# Reading a nanobody interface on a YncE family protein

We start with a 125-residue nanobody that lays its CDR3 loop across the strands of a YncE family protein, with CDR1 reaching in alongside. None of these binders has been made or assayed: every structure and every outcome is a prediction.

Here is the target: MIFYNAALKHLYVAVGNPGVIDIFDTEKLECIETVTTEAGAHTLAFDPSQNKVYAFLPQSHRAAAFIDQN

And here is the starting nanobody: QVQLQESGGGLVQAGGSLRLSCAASGRTRGLSLTGWFRQAPGKEREFVAAILRPGDTTKYVDSVKGRFTISRDNSKNTVYLEMNSLKPEDTAVYYCGANELEFEEFDSESDFLYWGQGTQVTVSS

Numbering runs sequentially along each chain, without an antibody scheme, and I will always flag the target's residues as such.

In CDR3, L101 rests on target V35 and A64, F103 on target L57, R62 and A64, and L113 on target T36. E102 pairs its backbone with target A65 and forms a salt bridge to target K52. D107 and D111 both bridge to target R62, while E100 sits near the like charge of target E33. From CDR1, R27 leans on target E33, and R29 bridges to target E33 and D68.

Each round makes one or more swaps in the working design, the best so far, and is judged against it.

## 1. R29T+L101I+E105D

We begin with R29T+L101I+E105D, which ranks worse. The variant cannot be placed reliably on the target, so we have only the old contacts to reason from. Threonine lacks the charge behind R29's salt bridges, and isoleucine changes the shape offered to target V35 and A64. E105 only grazes target R62. The blame cannot be divided, and we keep the starting design.

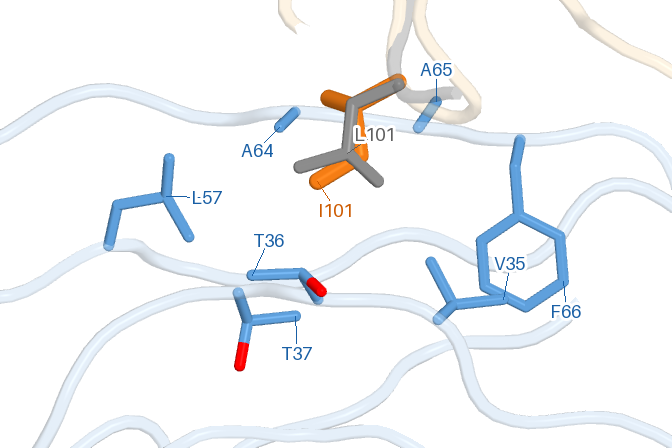
L101I beside target V35, L57, A64 and F66, with the old side chain gray, the new one orange and the target's residues blue. Each close-up shows one of several predicted models, with close polar atoms joined by dashes; the text goes by what most predictions agree on, which may be fewer bonds.

## 2. P54I

With P54I, in CDR2, the modelled interface improves. Proline has no lasting contact here, whereas isoleucine settles against target I67, a hydrophobic pairing that plausibly explains the gain. Elsewhere L101 picks up target T37, while R27 leaves target E33 and D107 loses its bridge to target R62. We carry I54 forward.

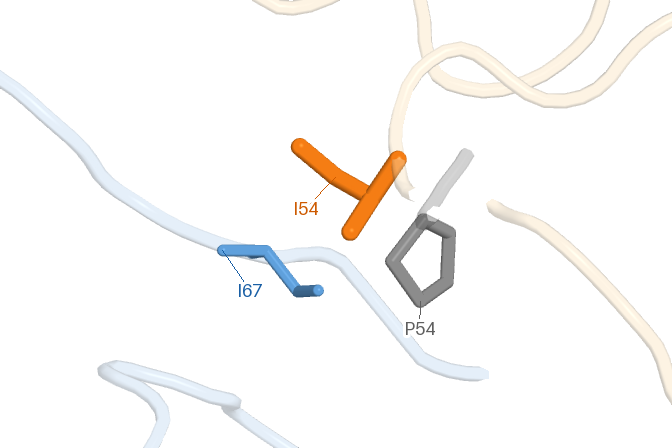
P54I beside target I67, with the old binder laid onto the new pose.

## 3. L101E

L101E is predicted to be severely damaging. In the working design, this leucine nestles among target V35, T37, L57, A64 and F66, a largely nonpolar patch. With glutamate, no dependable pose emerges. The likely cost is stripping water from a carboxylate where no positive charge can compensate. Leucine stays.

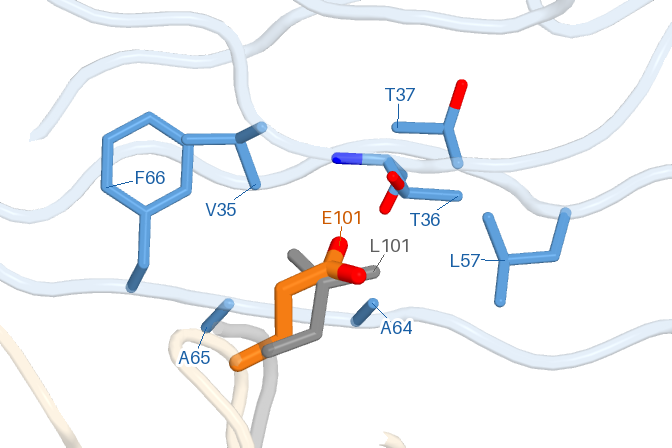
L101E among target V35, T37, L57, A64 and F66.

## 4. L101S

At the same position, L101S scores below the working design. Where leucine fills the patch, serine only brushes target V35, T36, A64, A65 and F66. Taken with glutamate, this suggests that losing nonpolar bulk is costly, and that adding a charge costs more still.

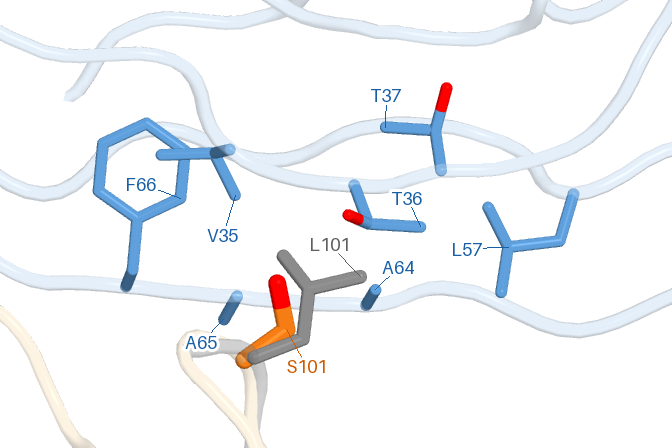
L101S with target V35, T36, A64, A65 and F66.

## 5. L101A+F103G+S110Q

The combination L101A+F103G+S110Q ranks far worse, and its placement is uncertain. Alanine trims away most of the leucine, and glycine removes the ring that covers target L57, R62 and A64. S110 has only a glancing contact with target R62 to lose. Lost hydrophobic packing is the natural suspect, though this round does not separate the swaps.

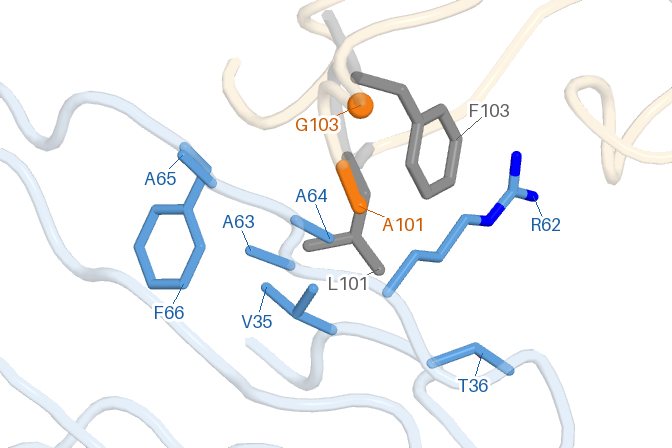
L101A+F103G near target V35, R62, A64 and F66, with the variant laid onto the earlier design's pose.

## 6. I54L+E100I+F103Y

Under I54L+E100I+F103Y, the modelled interface deteriorates. L54 keeps target I67 and adds target Q50 and K52, I100 keeps target V35 and adds target F66, and Y103 has the same partners as phenylalanine. R53 gains a hydrogen bond to target Q69, while L113 comes off target T36. These contacts offer no clear explanation, but they remind us that touching more residues need not mean a better fit. We keep none of these swaps.

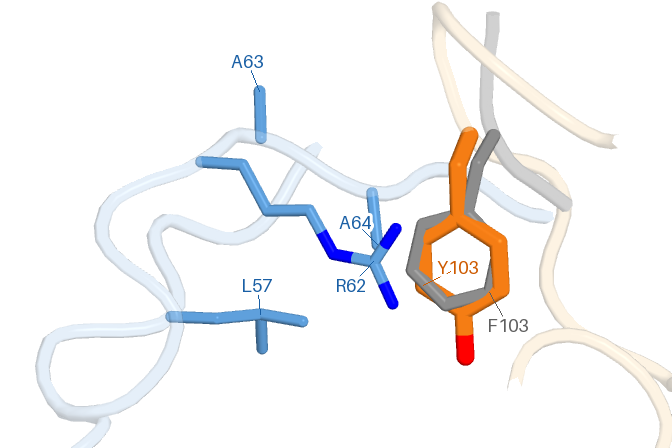
F103Y against target L57, R62, A63 and A64.

## 7. D111G

Further along CDR3, D111G is predicted to be damaging. Aspartate forms a salt bridge with target R62, which glycine hardly reaches. S110 gains hydrogen bonds to that arginine, and R29 stops packing against target E33. The new bonds apparently fall short of replacing the charge pair, and glycine may also loosen the loop.

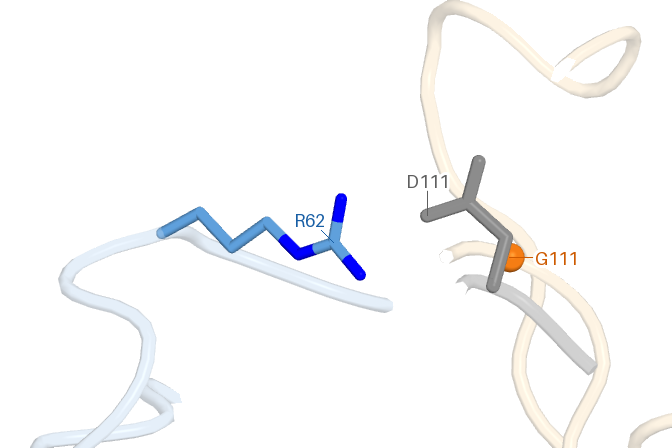
D111G next to target R62.

## 8. D111W

D111W ranks worse than the working design. Tryptophan lies against target R62, as aromatic rings often do with arginine, but the salt bridge is gone. Since both a tiny and a bulky neutral residue lose ground, the negative charge is probably what counts. We retain D111.

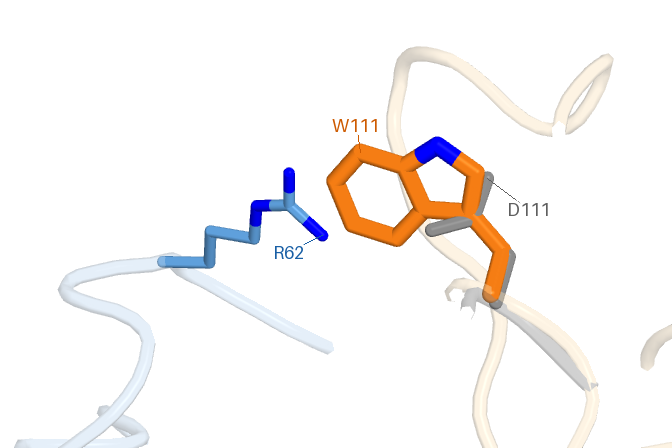
D111W next to target R62.

## 9. R53S

Back in CDR2, R53S is predicted to be tolerated, ranking about the same. Arginine makes a hydrogen bond to the backbone of target I67, while serine finds no regular partner. R29's packing against target E33 goes too. Neither contact seems to carry much weight here, but with nothing gained, R53 remains.

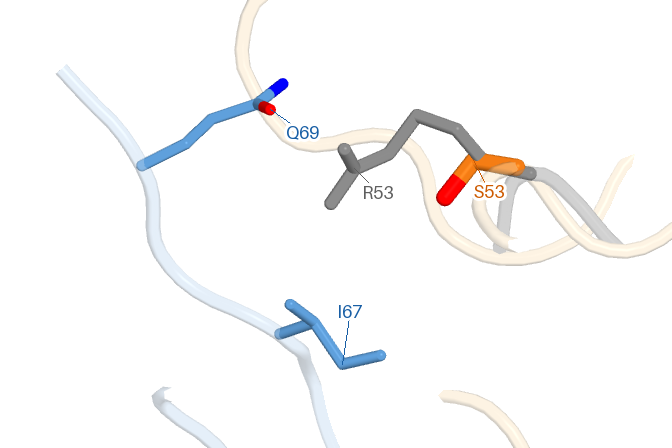
R53S near target I67 and Q69.

## 10. E102Y

Next is E102Y, which scores above the working design. The backbone pairing and packing with target A65 survive. Tyrosine adds a hydrogen bond to target K52 and packing against target F66, so a ring with a polar tip appears to suit this mixed surface. Elsewhere, hydrogen bonds form from R27 to target T34 and from R53 to target Q69. Y102 joins the working design.

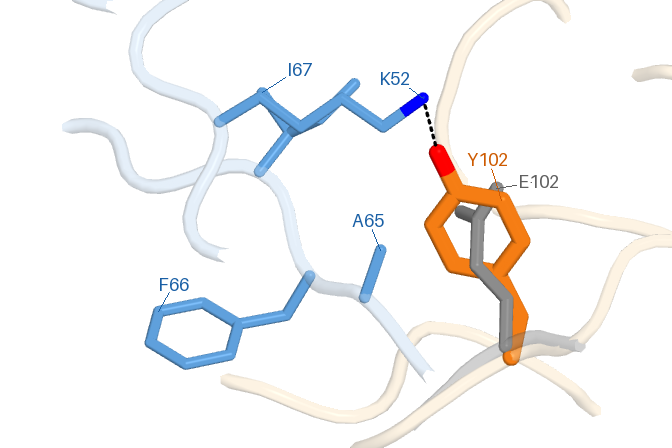
E102Y with target K52, A65, F66 and I67.

## 11. S108R

S108R is predicted to be advantageous. Serine has no persistent contact, and arginine puts a positive charge near target R62, so the local chemistry does not explain the result. The new hydrogen bonds are over in CDR1: R27 trades target T34 for the backbone of target C31, while T28 and the backbone of R29 both engage target E33. The benefit may therefore be indirect. We carry R108 forward.

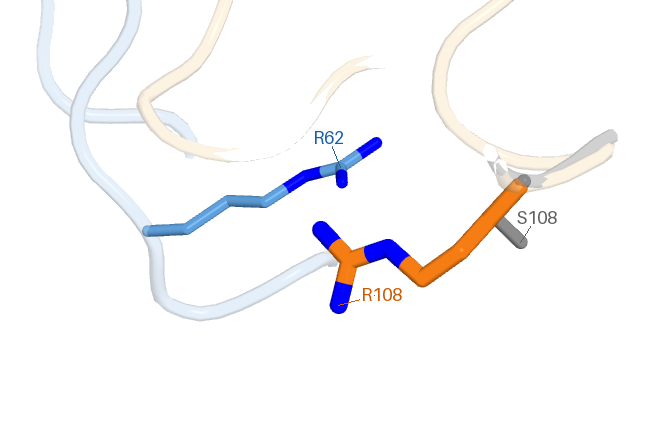
S108R near target R62.

## 12. E104D

With E104D, the ranking is essentially unchanged. Neither acid holds a contact with the target, which fits a position with little say in the interface. R27's bond to target C31 disappears at no evident cost. The working design keeps E104.

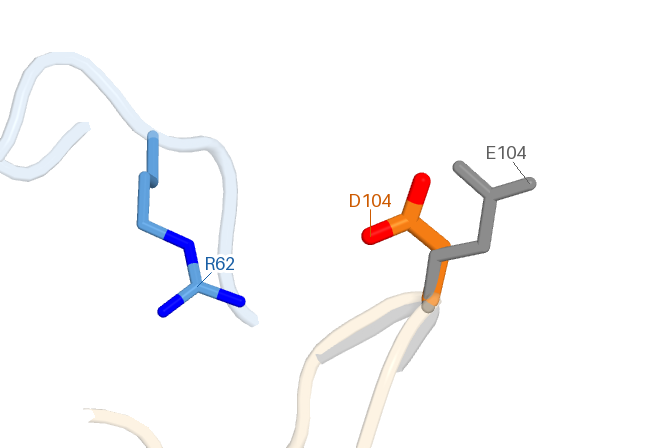
E104D shown with target R62.

## 13. E100I

Now E100I comes alone, and the modelled interface deteriorates sharply. Glutamate rests on target V35, close to the like charge of target E33. Isoleucine removes that repulsion and touches target E33, V35 and F66. However, CDR1 loses the hydrogen bonds it gained in round 11, although R29's backbone finds target Q69. A branched, nonpolar residue here may disturb how the neighbouring loop sits. We discard it.

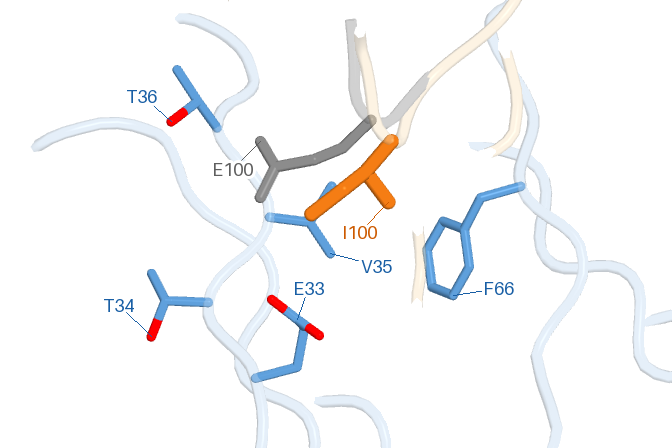
E100I alongside target E33, T34, V35, T36 and F66.

## 14. Y114M

At the end of CDR3, Y114M scores far below the working design. Tyrosine makes a hydrogen bond to target T36, whereas methionine has no hydroxyl and keeps no hold on the target. The same CDR1 bonds to target C31 and E33 vanish again. Tyrosine may thus help seat the binder beyond its own contact, and it stays.

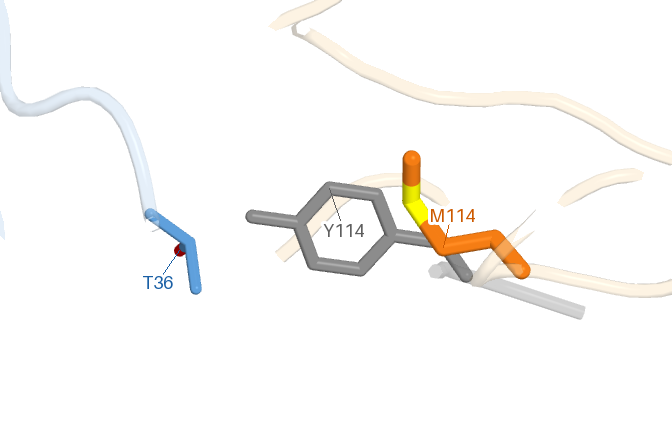
Y114M beside target T36.

## 15. F103M

F103M is predicted to be highly damaging. Methionine still meets target R62 and A64 but misses target L57. L101 also loses target L57, while gaining target A65, and T28 and the R29 backbone release target E33. Because this swap comes alone, we can infer that being hydrophobic is not enough here: the broad, rigid ring seems to matter.

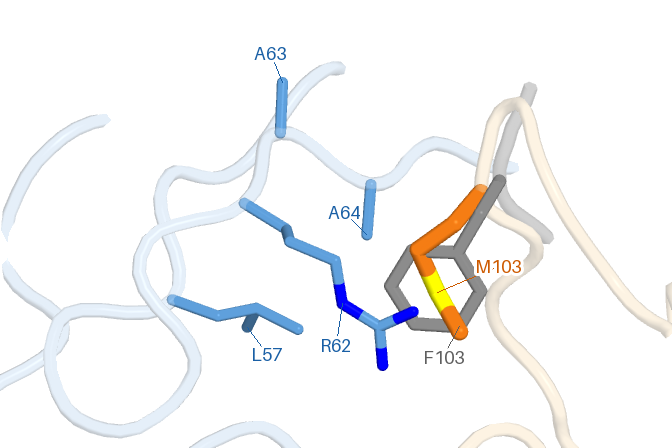
F103M against target L57, R62, A63 and A64.

## 16. R29T+R53I+D111Y

Together, R29T+R53I+D111Y rank far worse. R29 reaches across target I32, E33, D68 and Q69; threonine keeps only packing and a hydrogen bond with target E33, without salt bridges. I53 exchanges the bond to target I67 for packing against target Q69. Y111 touches and hydrogen-bonds to target R62 but cannot pair charges with it. R27, I54 and E100 lose contacts too. The missing salt bridges are a plausible cause, though no single swap can be blamed.

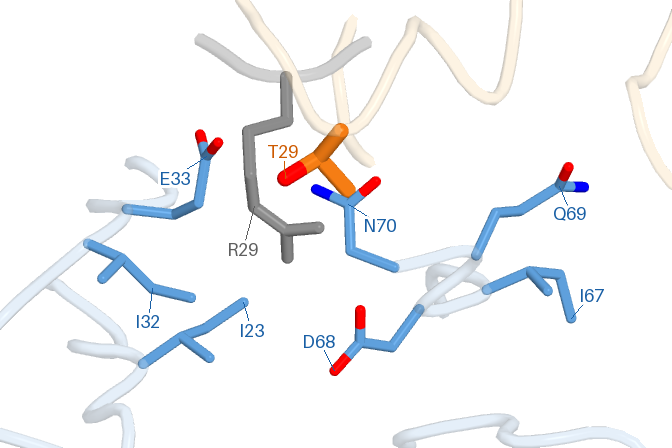
R29T among target I32, E33, D68 and Q69.

## 17. G30L+S32R+F103I

G30L+S32R+F103I scores far below the working design. In CDR1, faint contacts become firmer: L30 lies on target E33 and T34, and R32 bridges to target E33 and touches target F66. I54 and E100 gain contacts as well. Yet I103 misses target L57, just as methionine does, and the CDR1 bonds from round 11 are lost. The missing ring, crowding in CDR1, or both could be responsible. We leave all three swaps behind.

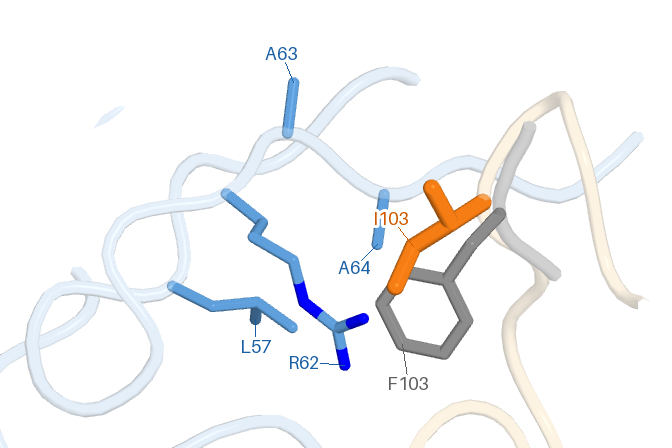
F103I against target L57, R62, A63 and A64.

## 18. E100Q+E104D+S110Y

With E100Q+E104D+S110Y, the modelled interface improves. Glutamine keeps the packing against target V35, removes the like charge near target E33, and hydrogen-bonds to the backbone of target T34 and T36, which an isoleucine side chain cannot do. Y110 preserves serine's backbone bond to target R62 and adds packing against it. D104 still has no steady partner. Since E104D alone is neutral, the gain probably comes from Q100, Y110 or both. All three are carried forward.

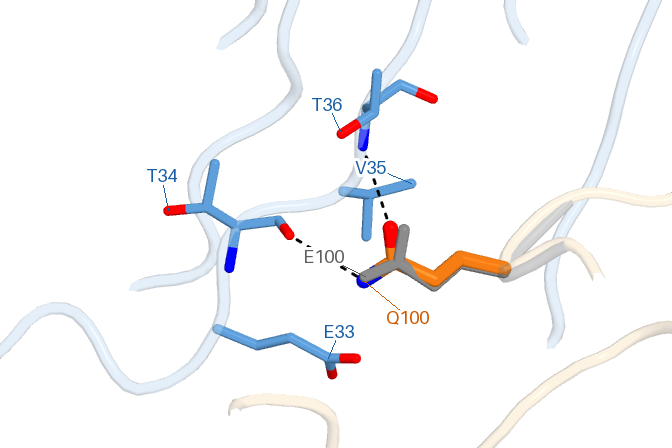
E100Q alongside target E33, T34, V35 and T36.

## The resulting design

The best design overall is the one from round 18, carrying P54I+E100Q+E102Y+E104D+S108R+S110Y. It ranks far better than the start, and its interface is predicted with confidence.

Here is its sequence: QVQLQESGGGLVQAGGSLRLSCAASGRTRGLSLTGWFRQAPGKEREFVAAILRIGDTTKYVDSVKGRFTISRDNSKNTVYLEMNSLKPEDTAVYYCGANQLYFDEFDREYDFLYWGQGTQVTVSS

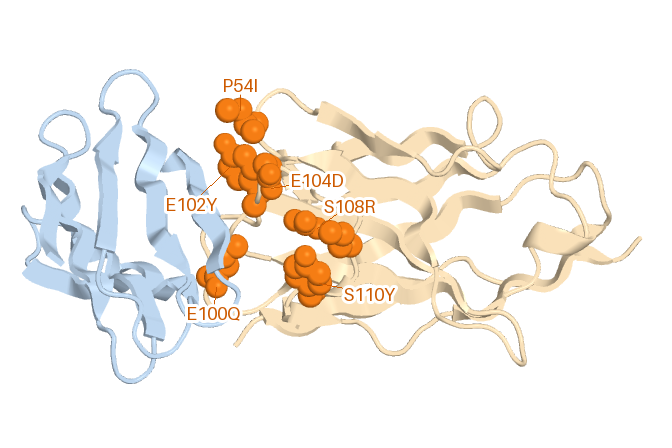
The whole final complex, with the target pale blue, the binder pale orange and the side chains that differ from the start as orange spheres.

## What this target wants

The predictions favor a hydrophobic centre in CDR3: leucine at 101 for the patch around target V35, A64 and F66, and phenylalanine at 103 to reach target L57. Between them, tyrosine at 102 keeps the backbone paired with target A65 while engaging target K52 and F66. In CDR2, isoleucine at 54 adds packing against target I67.

Around that centre, they favor well-matched polar groups: aspartate at 111 for target R62 and tyrosine at 114 for target T36. Glutamine at 100, tyrosine at 110 and arginine at 29 belong to this picture too, though their evidence comes from combined swaps. Arginine at 108 is favored for reasons its own contact leaves unclear, and positions 53 and 104 each tolerate the single swap tried.

The predictions argue against shrinking or charging position 101, giving up the ring at 103, removing the charge at 111, or putting nonpolar residues like isoleucine at 100 and methionine at 114. And look beyond the swapped residue, because several of the largest predicted losses coincide with CDR1 giving up hydrogen bonds to target E33.